Fitting a nanobody to a helical face of arsenate reductase

A helical protein surface poses a problem of both shape and chemistry. Its nonpolar side chains can be covered by a partner, but any polar group buried along with them needs a hydrogen bond to replace the water it loses. The target here was such a surface on arsenate reductase from Bacteroidota, and the binder was a nanobody. All structures and binding effects below were predicted by computation, and none was measured in an experiment.

Target sequence: MHLRNEELTLLYNANNSRDRQTLAMAMTITSHINKQEVNSVNISGTMFRLMVDRLQTDPKRLLNKADLEYQRIHRGSEYNTAIWLEAIKRRPELLRAPVAMYRGKAIICDTPTSIFRLVGPASATA

Starting nanobody: QVQLQESGGGLVQAGGSLRLSCAASGTTFIIYAAGWYRQAPGKERELVAGILNDGSPAYADSVKSRFTISRDNAKNTVYLQMNSLKPEDTAVYYCAAVFAGDLRRLYWGQGTQVTVSS

Computed backbone of the complex, before any changes:
């Protein structure tokens, strides 16, 4: 299955109001949103790994360092996306901020308007 | 019935300014998030600026520092102040919004023409 450049993938916690704001901002970017909601059983591990691989920043910034689960999964510099995703599914608060991927780029949305950084010159609108 | 109505477009000389308005009607819900788009002839529609319910703005690089997006929740209206206009800014400008009561649907206005002469 090929990743569609016009589809926006958003990993987010629907119970978090700032994450819902991020989703609303994403809706102003495109109608084609792949919602990866962390409380859902349908989260794709393959998509999570791809999003982390496409980040231009330290992937550890995805995680809430004050959360006890962070200490359990991060001993030294070890990095394992499968362990991270399972931990986030158990404790959605471990996800510090939404992650968005659009047109092959992924960002951590430190603020709800951060998602706008994925917007460049318009692609095909059809 | 929910409607978005753009106004404020027109013809202006390069270096001039225009202020666009996007007023929501037919709903009791405030605009939760909104964006301004533009489409020039022969080009694809592009997002220009966005704004959240708390007033937090975002801008495309091409208009940063020249355009300012703002909102008035009492009037359920979003504004786009366009300064230092260039012929490249010539386009139909569209408002799009998501409302607090229905975060699943994006509503569109009909568009307003902006023409910048050199």

Residues are numbered sequentially along each chain, not by an antibody scheme. In the starting model, nanobody Y32, A33, V98 and L106 lay along the target helix that runs from R20 to I29. The nanobody's N53 hydrogen-bonded to target Q21, and its Y37 to the backbone of T28, while its L47, L52 and A58 covered a neighbouring patch around P112, T113 and F116. Each mutant was made from, and compared with, the best design so far, called the parent sequence. Mutations always refer to the nanobody.

A33→L, in CDR1, gave a large predicted loss. Alanine had rested its methyl group on target A24, whereas with leucine no reliable binding arrangement emerged. The space against the helix was probably too tight for it.

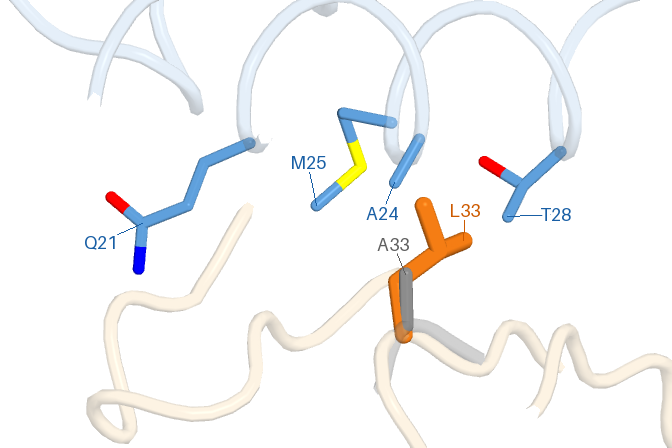
A33→L laid onto the parent's pose near target Q21, A24, M25 and T28, with the old side chain gray, the new one orange and target residues blue. Throughout, dashed lines are the polar contacts of just the one model drawn; some don't hold up in repeat predictions, and the text doesn't count them.

Y32→T, also in CDR1, brought a large predicted loss. Tyrosine had spanned target Q21 and A24, but threonine reached only A24. A short side chain branched next to the backbone may cover this stretch poorly.

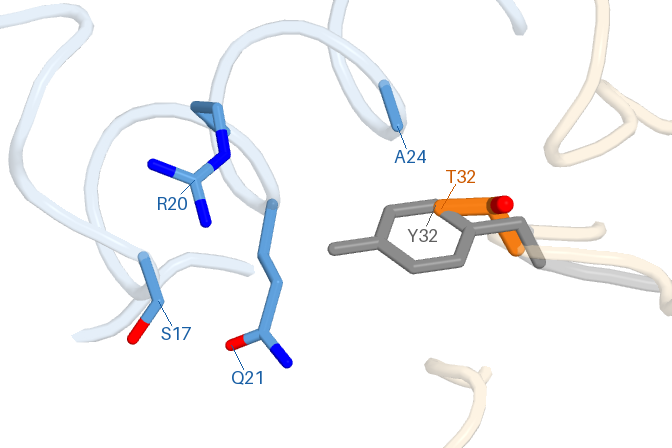
Y32→T beside target R20, Q21 and A24.

G35→T/L106→H produced a predicted gain. In CDR1, threonine filled space against target T28, which glycine had hardly reached, while in CDR3 histidine met S31 instead of T28. Nanobody V98 also settled against T28, E44 formed a salt bridge with target R4, and W108 contacted target M1. The credit could not be divided, and both mutations entered the parent sequence.

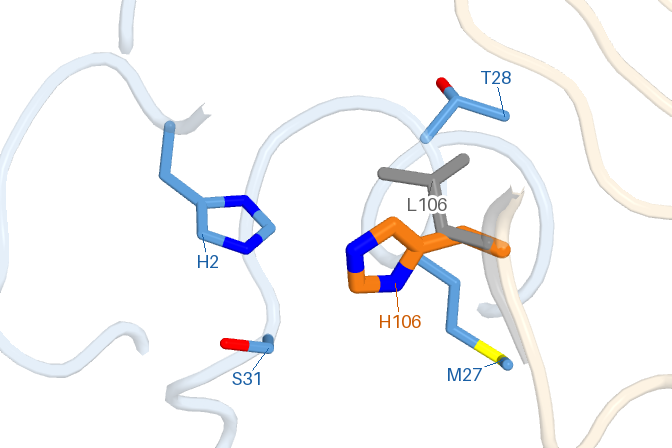
L106→H with target M27, T28 and S31.

L52→Q/Y59→L, in CDR2, caused a large predicted loss. Leucine 52 had touched target Q21, M25, P112 and T113, and glutamine kept only P112. Position 59 stayed marginal, and a hydrogen bond from nanobody D54 to Q21 disappeared. A polar amide seems a poor cover for methionine and proline, although the mutations were not tested apart.

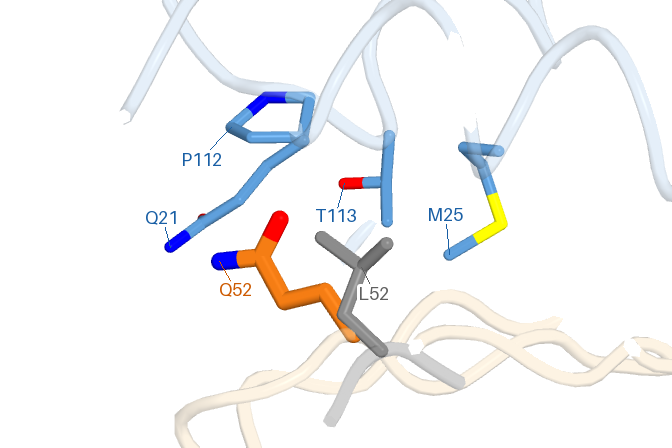
L52→Q among target Q21, M25, P112 and T113.

A33→D led to a large predicted loss. The contact with target A24 gave way to a complex that could not be modelled with confidence. Aspartate likely added the cost of burying a charge to that of crowding.

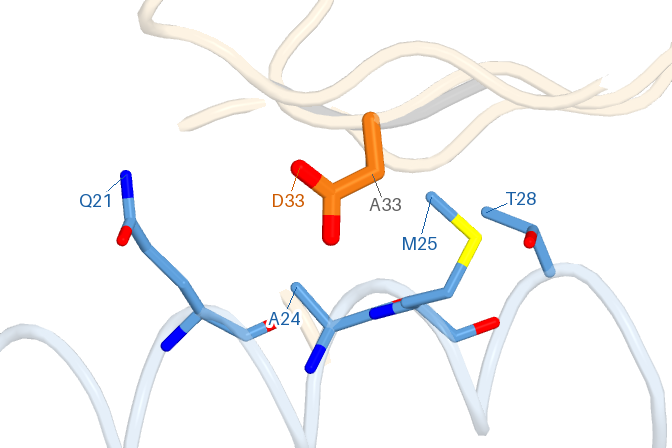
A33→D laid onto the parent's pose near target A24, M25 and T28.

For A33→I, the result was a predicted loss. Isoleucine touched target Q21 and M25 as well as A24, but nanobody L52 lost its hold on those same residues and the D54 hydrogen bond broke. The added bulk apparently displaced its neighbours, so a residue's extra contacts need not help the interface.

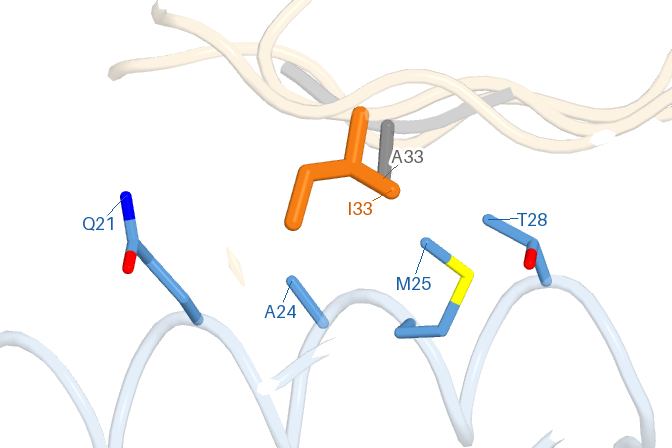

H{}A33→I against target Q21, A24 and M25.

H106→V gave a predicted gain. Histidine had leaned on target S31, whereas valine sat against M27, where a compact hydrocarbon plausibly suited the nonpolar methionine. V106 joined T35 in the parent sequence.

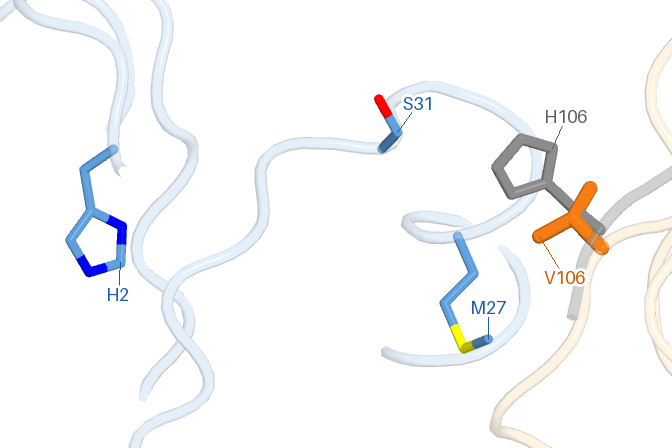
H106→V near target M27 and S31.

D54→E/V106→I resulted in a predicted loss. The longer glutamate in CDR2 failed to keep aspartate's hydrogen bond to target Q21, and isoleucine shifted from M27 to T28. Each mutation added just one carbon, and either could have upset the fit.

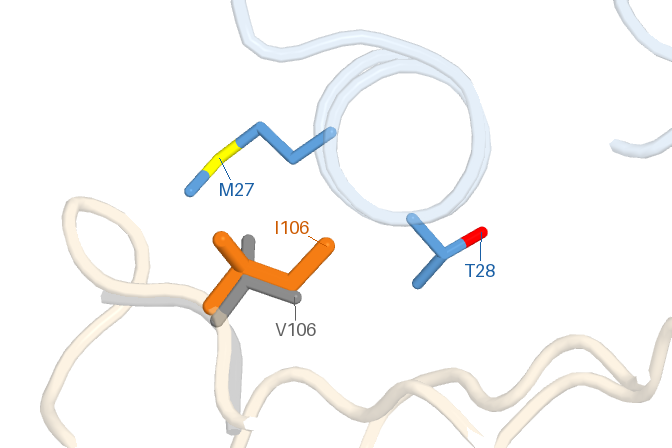
V106→I beside target M27 and T28.

L103→M, in CDR3, left predicted binding about the same. Leucine had skimmed target R20, A24, M27 and K35, and methionine made firmer contact with A24. Swapping one nonpolar chain for another brought no evident advantage, so L103 stayed.

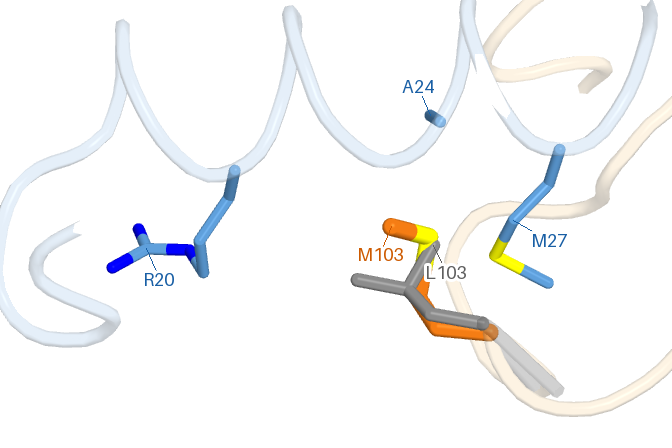
L103→M near target R20, A24 and M27.

With A33→Y/P57→Y came a large predicted loss. In the parent sequence, A33 fitted against target A24 and M25, and P57 in CDR2 only grazed T113. The mutant had no dependable pose. Crowding at position 33 would agree with the earlier mutants, though the second tyrosine may have contributed.

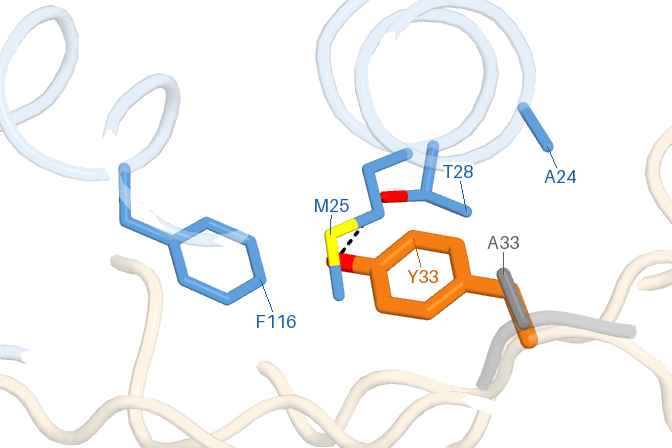
A33→Y with target A24, M25, T28 and F116.

A33→S/P57→A/L103→K showed a predicted loss. Serine hydrogen-bonded to the backbone of target A24 but gave up M25, position 57 remained peripheral, and lysine merely brushed M27. The new hydrogen bond may not have repaid the burial of a hydroxyl, or lysine may have been unwelcome near the positive target R20.

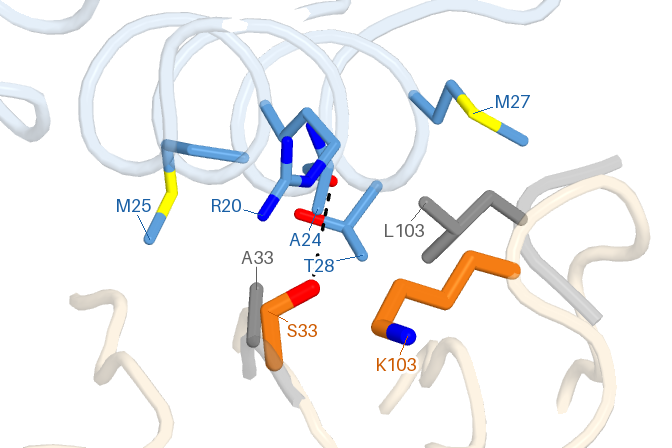
A33→S/L103→K near target R20, A24, M25 and M27.

T35→R/A96→N/V98→I incurred a large predicted loss. In the parent sequence, T35 hydrogen-bonded to target T28, and in CDR3, A96 lay just at the edge of T28 while V98 covered both M27 and T28. No trustworthy complex was found for the mutant. Enlarging all of these residues together probably overfilled the space.

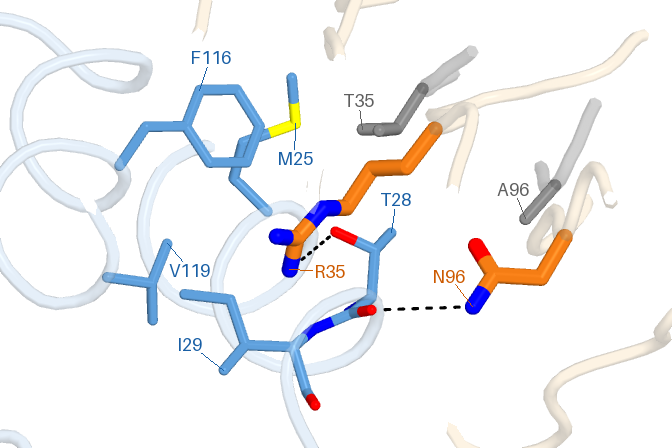
T35→R/A96→N around target M25, T28, I29 and F116.

Y32→I/L103→A/R105→N ended in a predicted loss. Isoleucine kept target A24 but not Q21, alanine retained only a faint touch on M27, and position 105 stayed marginal. Nanobody V98 slid from T28 toward A24, and the D54 bond was lost. Smaller side chains may have covered the helix less well, but no single mutation could be blamed.

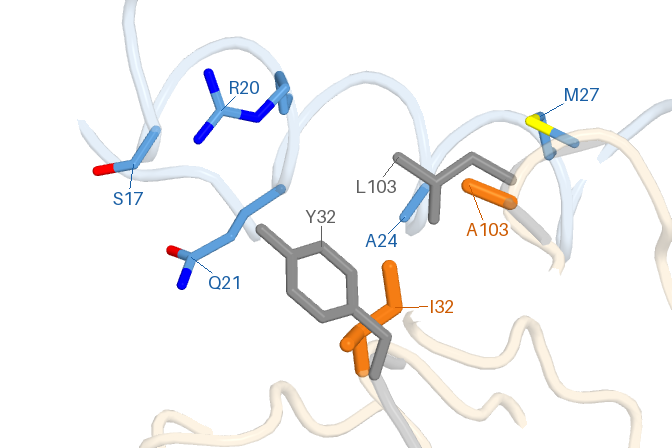
Y32→I/L103→A near target R20, Q21, A24 and M27.

A96→H made essentially no predicted difference. Histidine reached target T28, which alanine had scarcely met, and nanobody T35 and Y37 added contact with T28 and I29, respectively. These contacts did not explain the unchanged outcome, and A96 was retained.

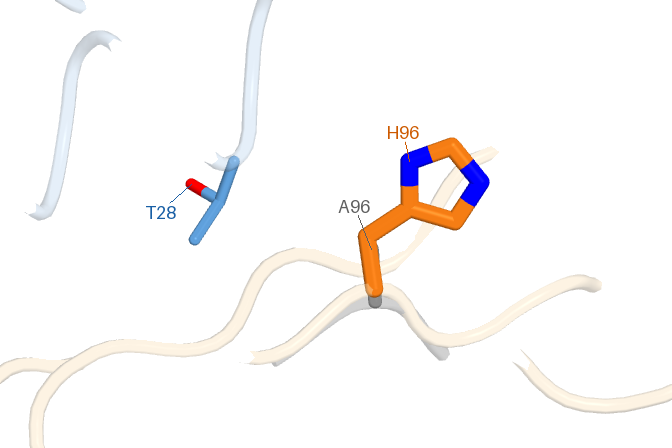
A96→H beside target T28.

A100→S, in CDR3, was predicted to be neutral. Neither residue made lasting contact with the target, so the hydroxyl presumably faced solvent. The parent sequence stayed as it was.

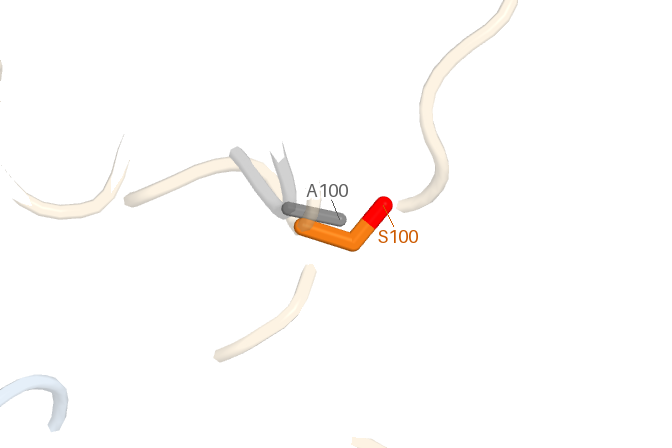
A100→S, with no target residue close enough to draw.

T35→G/R104→K yielded a large predicted loss. Glycine could not keep threonine's hydrogen bond to target T28, and nanobody V98 and D54 lost their contacts with T28 and Q21, respectively. Position 104 stayed positive and only skirted M27, making the removal of threonine the likelier cause, though it was not isolated.

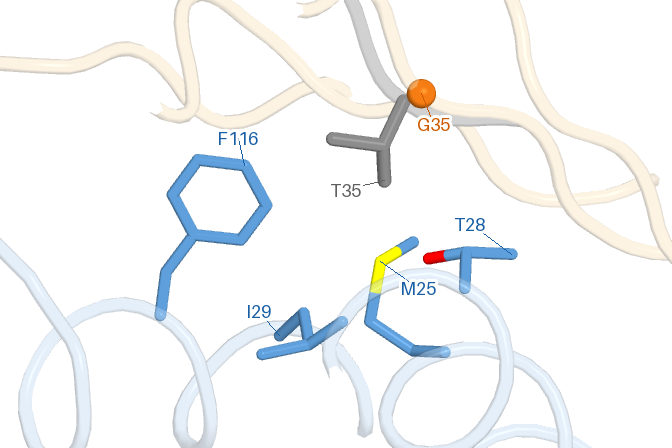
T35→G near target M25, T28, I29 and F116.

From I51→V/D54→Q/V98→T came a large predicted loss. Position 51 in CDR2 remained marginal, glutamine lost the hydrogen bond to target Q21, and threonine no longer sat snugly on M27 and T28. Threonine resembles valine in shape but trades a methyl for a hydroxyl, which may have spoiled a nonpolar contact. The other mutations could share the blame.

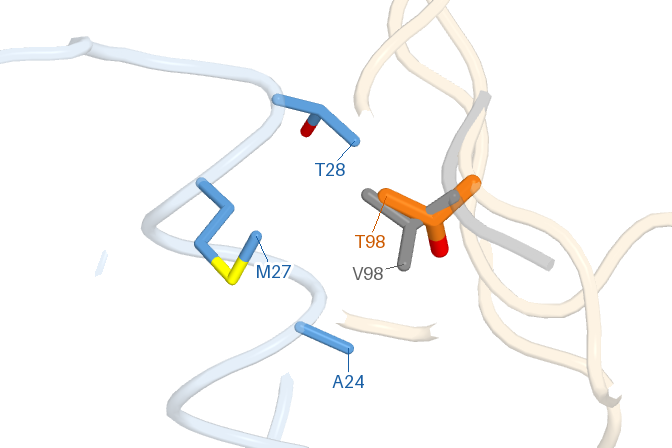
V98→T beside target A24, M27 and T28.

Y32→M/L52→I/A100→S delivered a predicted gain and became the parent sequence. Methionine kept target A24 but not Q21, isoleucine held Q21, M25 and P112 but released T113, and serine remained out of contact. Nanobody V98 gained A24 and L103 gained L23, suggesting a better seating of CDR3. Since A100→S alone had been neutral, the benefit more likely came from position 32, 52 or both. It arrived despite the loss of the D54 hydrogen bond, so neither that bond nor position 32's contact with Q21 was indispensable.

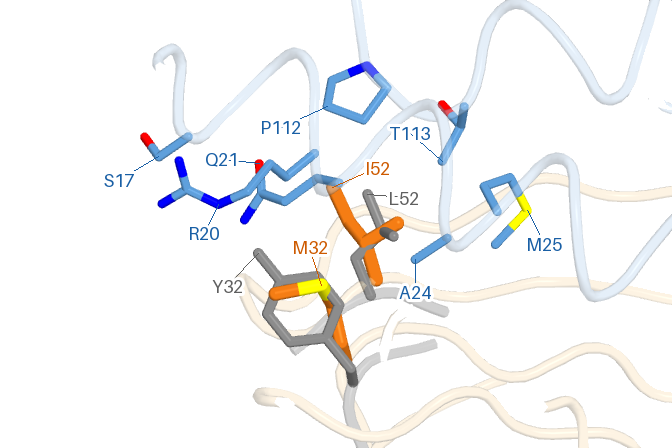
L52→I/Y32→M with target Q21, A24, M25, P112 and T113.

This last mutant was the best design overall. It differed from the start by Y32→M/G35→T/L52→I/A100→S/L106→V, with a large predicted gain and a confidently modelled interface.

Final nanobody: QVQLQESGGGLVQAGGSLRLSCAASGTTFIIMAATWYRQAPGKERELVAGIINDGSPAYADSVKSRFTISRDNAKNTVYLQMNSLKPEDTAVYYCAAVFSGDLRRVYWGQGTQVTVSS

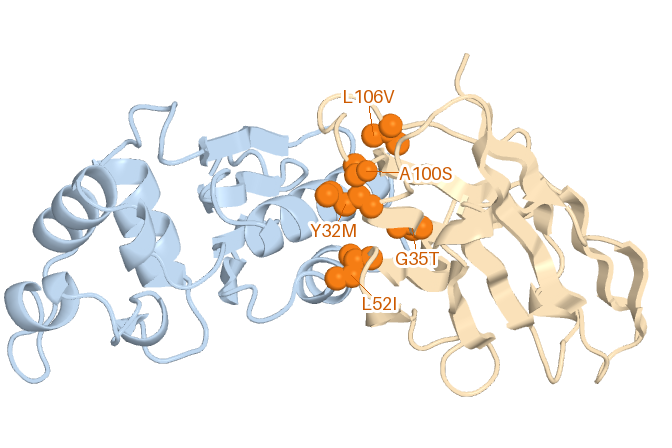
The whole final complex, with the target pale blue, the nanobody pale orange and side chains that differ from the start as orange spheres.

For this target, the predictions favored close, mostly nonpolar coverage of its A24, M25, M27 and T28. On the nanobody, that meant a tiny alanine at 33, valines at 98 and 106, and an aliphatic residue at 52 reaching toward target P112. Position 32 accepted tyrosine or flexible methionine, and position 103 leucine or methionine. The favored polar anchors were T35 to target T28, Y37 to the backbone of T28 and I29, and N53 to Q21, while nanobody L47 and A58 covered target F116.

The predictions argued most clearly against bulk or charge at nanobody position 33. They also disfavored threonine at 32 and, on the weaker evidence of combined mutations, isoleucine at 32, glycine or arginine at 35, and polar residues at 52 or 98. An added contact or hydrogen bond did not by itself improve predicted binding, so each new side chain is best judged together with its effect on its neighbours.